Biochemist: The target is a bacterial YchJ-like middle NTF2-like domain-containing protein: MNVCPCGGVPAGASYEQCCGPALANDAWPETAEALMRSRYTAFALGAEDHLFRTWHPGTRPADTTVDPDTRWAGLQVDSVAAGGPEDEHGIVEFTAHHVTAGRPGSMHEISEFARRAGRWMYVGPAAC

The starting nanobody, numbered sequentially along its chain, is: QVQLVESGGGLVQAGGSLRLSCAASGSTSGIYAMGWYRQAPGKQRELVAAISVLGSTKYGDFVKGRFTISRGNAKNTVYLQMNSLSVEDTAVYYCAAVRLLGPFRSKEYWGQGTQVTVSS

Predicted complex (target, then binder):
Amino acid sequence: MNVCPCGGVPAGASYEQCCGPALANDAWPETAEALMRSRYTAFALGAEDHLFRTWHPGTRPADTTVDPDTRWAGLQVDSVAAGGPEDEHGIVEFTAHHVTAGRPGSMHEISEFARRAGRWMYVGPAAC
Amino acid sequence: QVQLVESGGGLVQAGGSLRLSCAASGSTSGIYAMGWYRQAPGKQRELVAAISVLGSTKYGDFVKGRFTISRGNAKNTVYLQMNSLSVEDTAVYYCAAVRLLGPFRSKEYWGQGTQVTVSS
């Protein structure tokens, strides 16, 4: 059992114990953070179906494909605001590490999440 | 491409009110935020107000509760209600929209601006 690409919740949890059920569409993540971690894992594993179906339809771009030249190399969740099991809105700030075309890099985003029909969805980067 | 058209600017007396409108057209799928920026002569463009597709709002510090951003019935229109205007609010007001093009890719669109002039 390999550690989940997202680092696991609790830390060190296997893929099957953490993001696996979400990517298999067996269980929908119950918090904004869990959804965000599942989407990170989807990027790392190339699970484009998961990216499409967890993107809020009102903001989803036409292109939800992953960049084949990017290897995701770690996730740090920097902060979480709201987004709990009883909330309708959530903010997750994270830093993701990658190697793109052989060059290491990182990206930082403060991401907005919202419930749609009871399910957490990714909306987009927070703030204008 | 997204086209943004502002309206509602003009001349107003200090203490007065004005309502700006902005309509987005074209490839509006993927717009996740719209807002207003302003620029006075010789100054940098600054955020006035922004609203997300879900209704979350953000205001520039100078607004101090005087302005309210809202969305129209369709998600492609935003309004800025400006109350208690002062001469310091004189500027060109620009509508802006941010559209997601794909994972971690976004694009900003800008209107041509509408002049707001506050006379004392």

Structural biologist: All structures and binding effects here are predictions, so experiments might show something different.

Biochemist: What does G102H/P103Y do in the binder's CDR3?

Structural biologist: G102 grazes target W55, P61 and D63, while P103 rests against target F43, W55 and T64. The design underperforms in silico, so the start remains our reference. No reliable pose emerges; two bulky rings may crowd this turn.

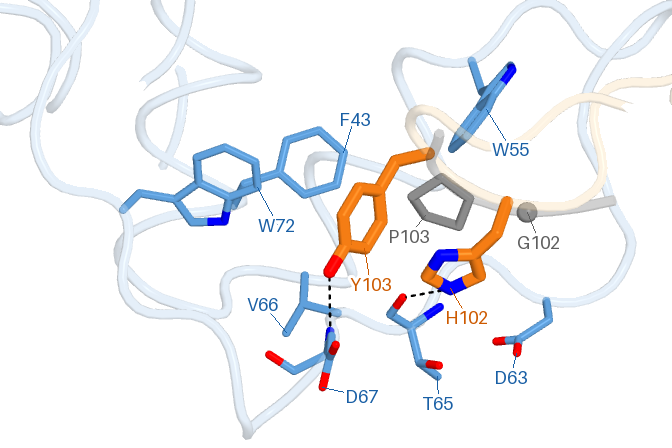
G102H/P103Y near target F43, W55 and D63, with old side chains gray, new ones orange and target residues blue. In every panel, a dashed line is a polar contact in that particular model; the text counts only contacts that most of the models share.

Biochemist: And I31L/F104I?

Structural biologist: I31 in CDR1 brushes target G58 and T59; F104 in CDR3 nestles against target F43, W72 and M107. The modelled interaction gets weaker. The new contacts are uncertain, but isoleucine may fill that hydrophobic patch less well than a flat ring.

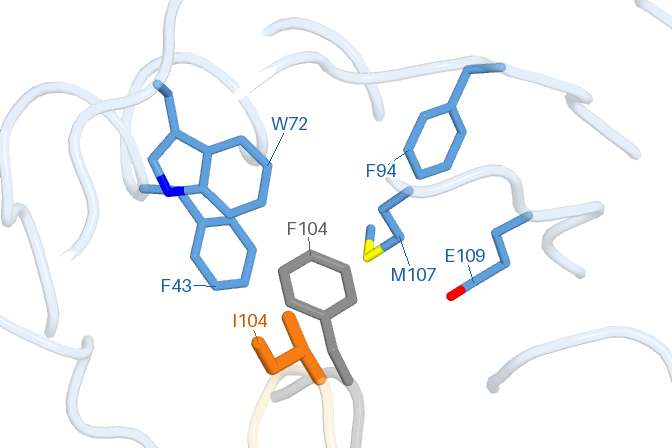
F104I beside target F43, W72 and M107.

Biochemist: What about G30N/L100Q?

Structural biologist: G30 in CDR1 skims target T59 and R60, and L100 in CDR3 lies against target W55, P61 and P125. The pair is predicted to be deleterious, with no dependable pose. Glutamine's polar amide probably suits those rings poorly.

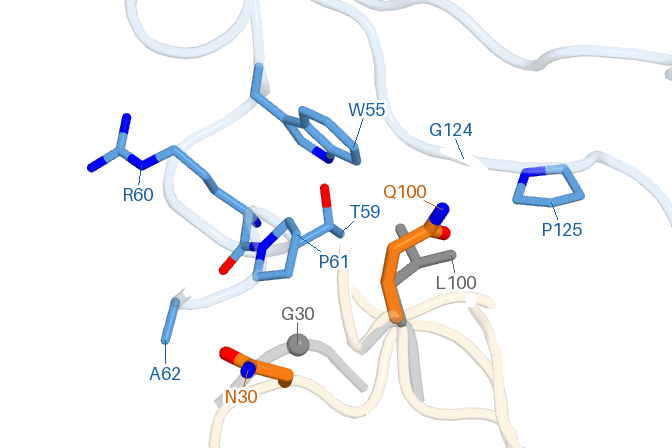
G30N/L100Q near target W55, T59, R60 and P61.

Biochemist: How does S52E/F104Y fare?

Structural biologist: S52 in CDR2 lightly touches target E112, and F104 occupies the hydrophobic patch. This comes out behind in the prediction. Placement is unclear, though glutamate might repel target E112, and tyrosine's hydroxyl could be costly to bury.

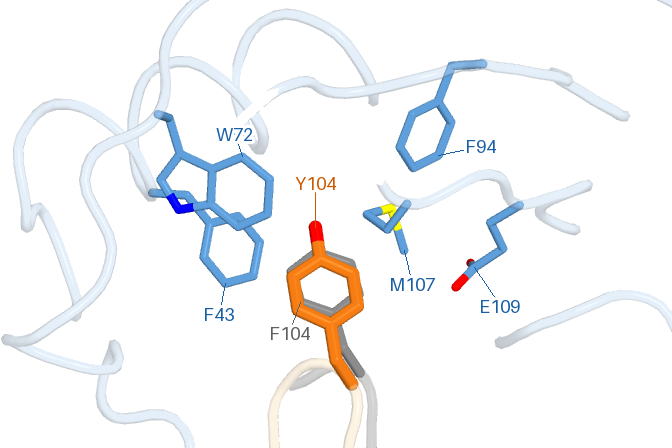
F104Y beside target F43, W72 and M107.

Biochemist: And S56G/L100I?

Structural biologist: S56 in CDR2 just reaches target E112; L100 meets target W55, P61 and P125. The change is predicted to destabilize the complex. Without a trustworthy pose, I can only suggest that glycine loosens CDR2 or that isoleucine's branching near the backbone fits badly.

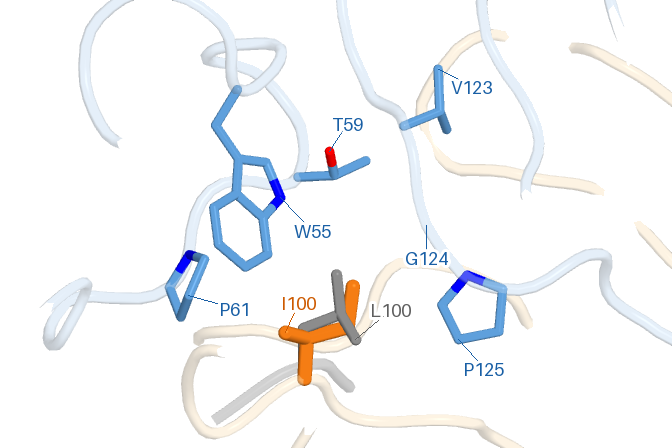
L100I beside target W55, P61 and P125.

Biochemist: What about G30R/V98K/L100I?

Structural biologist: G30 skims target T59 and R60, L100 leans on the target's W55 patch, and V98 in CDR3 has no stable partner. The design underperforms in silico, its geometry unresolved. L100I is again a suspect, but so is arginine near the target's positive R60.

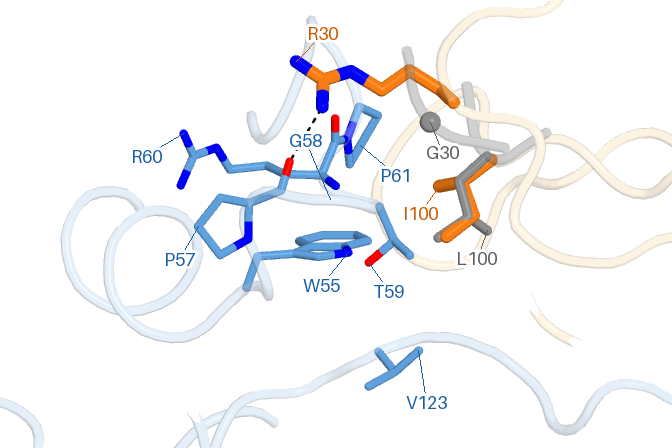
G30R/L100I near target W55, R60 and P61.

Biochemist: What happens with P103D/F104Y?

Structural biologist: Both original residues contact target F43, with P103 also on target W55 and T64, and F104 on target W72 and M107. The modelled interaction weakens, and no clear arrangement emerges. Aspartate may sacrifice proline's rigidity while putting charge against aromatic rings, though tyrosine could contribute.

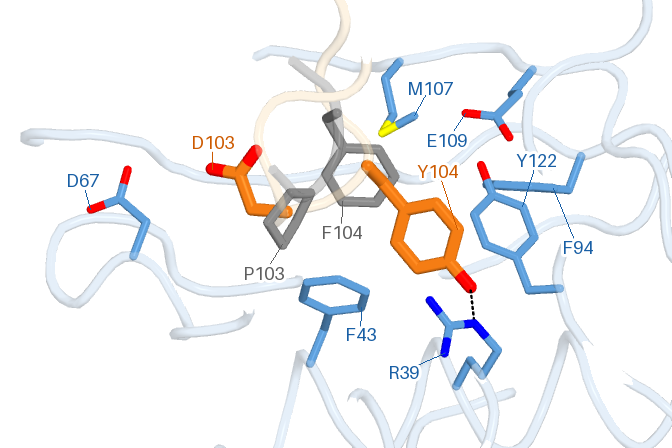
P103D/F104Y near target F43, D67 and M107.

Biochemist: And A33F/L101T/G102L?

Structural biologist: A33 in CDR1 makes no lasting contact. L101 and G102 graze target P61 and D63, and G102 also target W55. Together the mutations are predicted to be deleterious. The pose is uncertain; added bulk at binder position 33 or 102 might distort the loops.

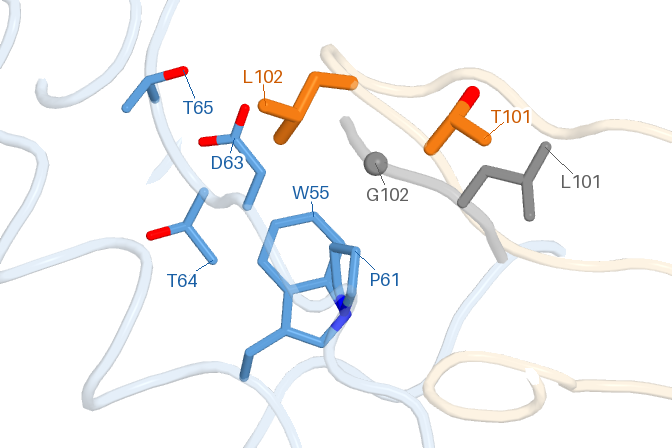
L101T/G102L near target W55, P61 and D63.

Biochemist: How about G30Q/S52H/G102K?

Structural biologist: All three touch the target lightly: G30 at T59 and R60, S52 at E112, and G102 around P61. The design falls behind in the prediction, leaving the start as the reference. It has no convincing pose, but these sites may have room only for small residues.

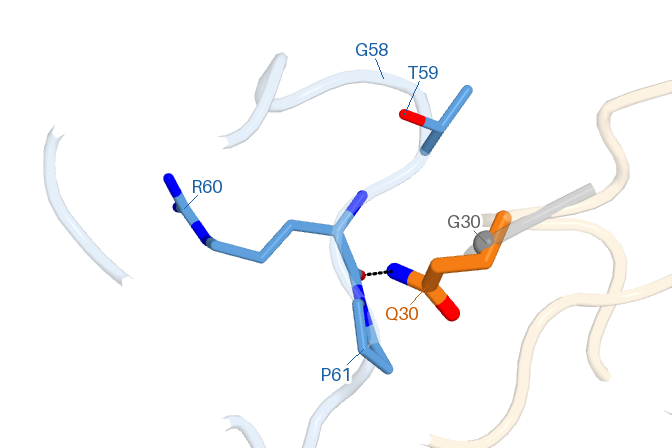
G30Q beside target G58, T59 and R60.

Biochemist: What does Y32F/R99K do?

Structural biologist: Y32 in CDR1 lies against target T59 and P125; R99 in CDR3 has no consistent partner. The pair is predicted to be beneficial and becomes the reference. F32 keeps both contacts and K99 gains none, so the contacts don't explain the improvement.

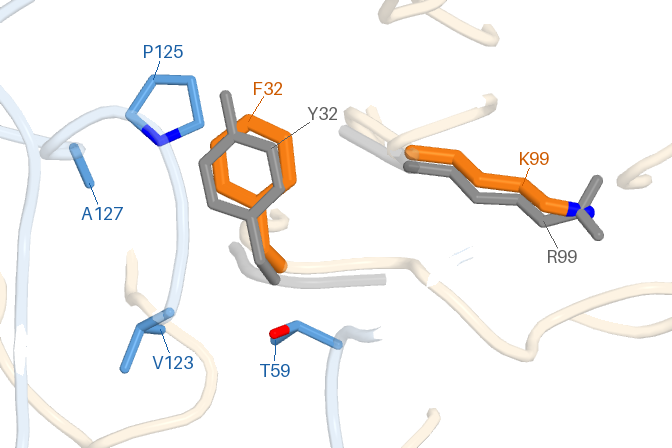
Y32F/R99K with target T59 and P125.

Biochemist: From there, K58V/V98R/R105E?

Structural biologist: Binder K58 in CDR2 rests on target C128, V98 has no regular contact, and R105 in CDR3 forms a salt bridge with target D63. This design outperforms the reference in silico, and all three mutations carry forward. V58 meets target A127 and C128, R98 brushes that cysteine, and binder S52 gains a hydrogen bond to target E112. E105 loses the bridge. Better packing on the target's tail may outweigh that loss, though no mutation can be credited alone.

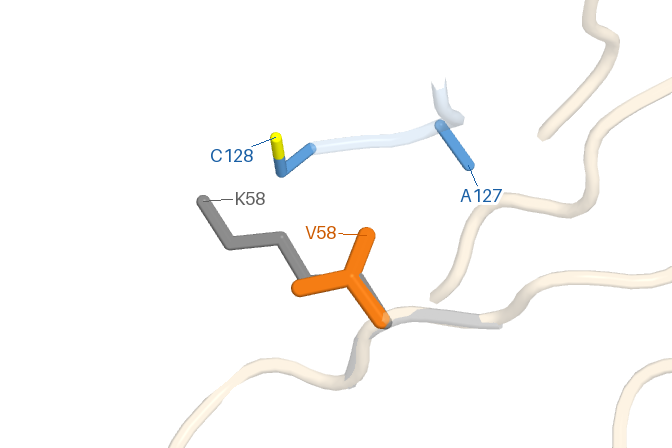
K58V beside target A127 and C128, with the old binder laid onto the new pose.

Biochemist: And L100P/F104Y?

Structural biologist: L100 now sits against target W55 and P61, and F104 against target F43, W72 and M107. The pair is predicted to destabilize the complex. P100 loses target W55. Y104 trades target M107 for D67, hydrogen bonding to its backbone, and binder A50 picks up target A127. The lost hydrophobic contacts probably matter more than these gains.

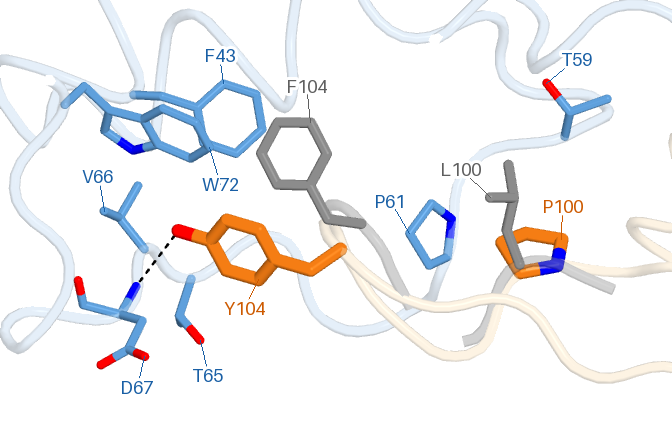
L100P/F104Y near target F43, P61, D67 and W72.

Biochemist: What about S29E/G30Q/F104K?

Structural biologist: In CDR1, S29 grazes target R60, and G30 target G58 and T59; F104 holds its usual patch. The modelled interaction gets much weaker, with no reliable placement. Putting a charged lysine among hydrophobic side chains is a plausible cause, although the CDR1 changes may add to it.

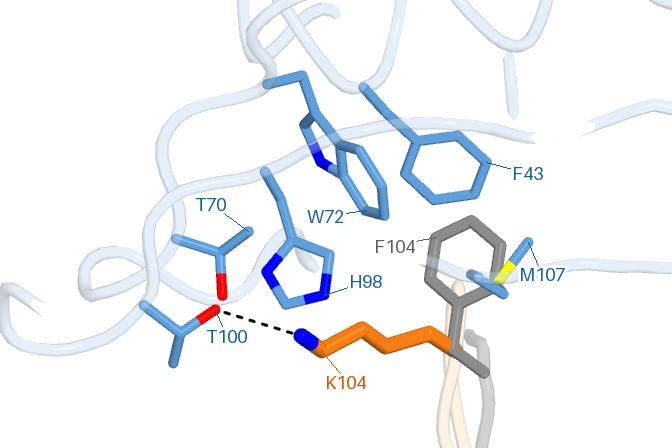
F104K beside target F43, W72 and M107.

Biochemist: How does F32Y/L101T do?

Structural biologist: F32 rests on target P125, while L101 skims target P61 and D63. The design comes out ahead in the prediction and is the new reference. Both replacements keep those contacts, and binder G30 gains a backbone-to-backbone hydrogen bond with target G58. CDR1 may be seated better, but either mutation could be responsible. L101T also appeared in an earlier losing design, so a combination's result need not apply to each member.

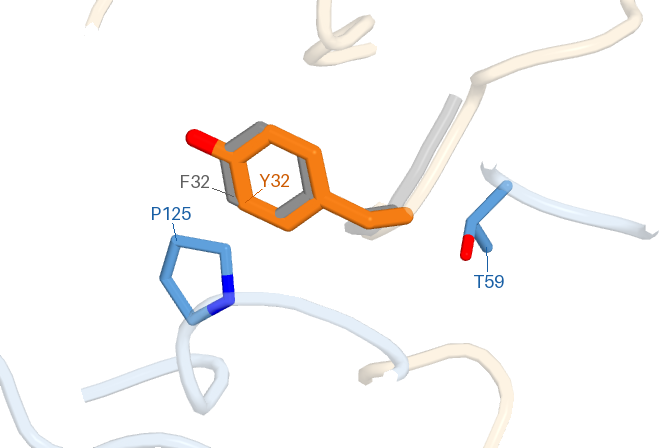
F32Y beside target T59 and P125.

Biochemist: And I31F/Y32K?

Structural biologist: I31 brushes target T59, and Y32 covers target P125. This is predicted to be strongly deleterious. The new contacts can't be assigned, but lysine likely misses the ring-on-proline packing that tyrosine and phenylalanine both offer, and F31 may crowd the loop.

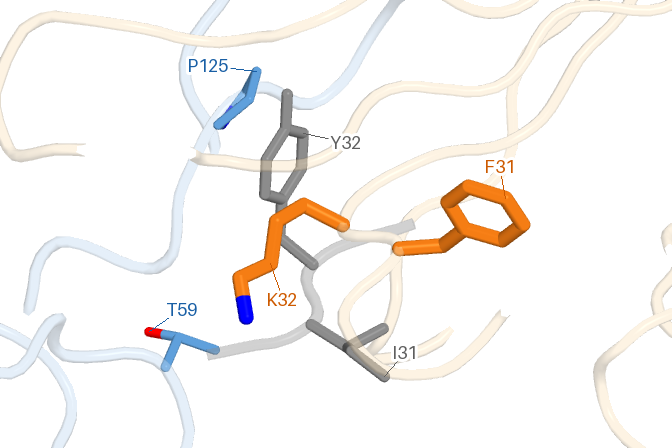
I31F/Y32K near target T59 and P125.

Biochemist: What happens with S52Y/S56R?

Structural biologist: Both serines hydrogen bond to target E112, and S56 also to the backbone of target A127. The design comes out far behind in the prediction. Y52 lies along target P125, A126 and A127, while R56 only grazes target E112, A126 and A127. Binder L100 gains target P125, but V58 loses target A127. The added packing apparently cannot replace the serines' hydrogen bonds.

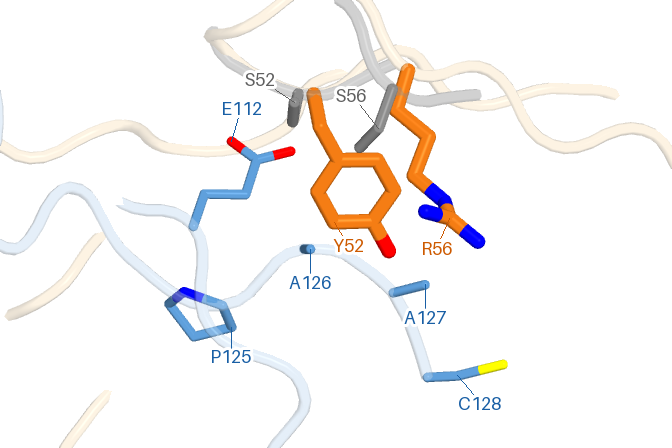
S52Y/S56R near target E112, P125 and A127.

Biochemist: Which design is best overall?

Structural biologist: The one carrying K58V/V98R/R99K/L101T/R105E, with Y32 restored. It far outperforms the start in silico, and its interface is confidently predicted: QVQLVESGGGLVQAGGSLRLSCAASGSTSGIYAMGWYRQAPGKQRELVAAISVLGSTVYGDFVKGRFTISRGNAKNTVYLQMNSLSVEDTAVYYCAARKLTGPFESKEYWGQGTQVTVSS

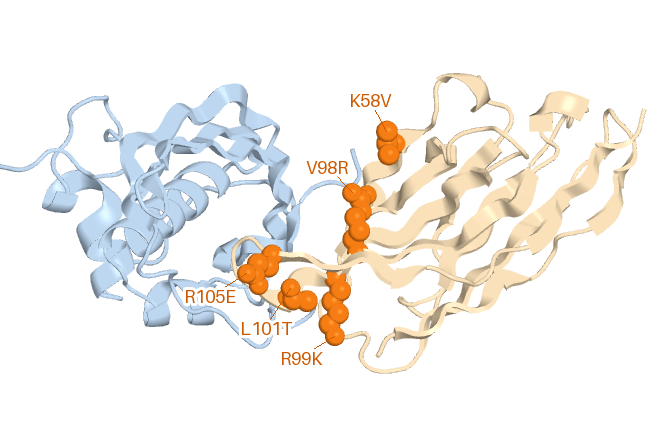
The final complex, target pale blue and binder pale orange, with side chains that differ from the start as orange spheres.

Biochemist: What does this target want from a binder?

Structural biologist: The predictions favor a hydrophobic CDR3 of particular shape: L100 against target W55, T59 and P61; P103 against target F43, W55 and T64; and F104 against target F43, W72 and M107. In CDR1, they favor an aromatic residue at 32 over target P125, and glycine at 30, whose backbone bonds to target G58.

In CDR2, they favor small hydrogen-bonding serines at 52 and 56 facing target E112. Nonpolar neighbors complete that side, with L54 on target E112, A114 and V123, and V58 on target A127 and C128. The salt bridge to target D63 appears dispensable.

They argue against replacing binder L100, P103 or F104, even conservatively, putting lysine at 32, or enlarging G30, S52, S56 or G102. Because the mutations always came in groups, each of these preferences remains an inference.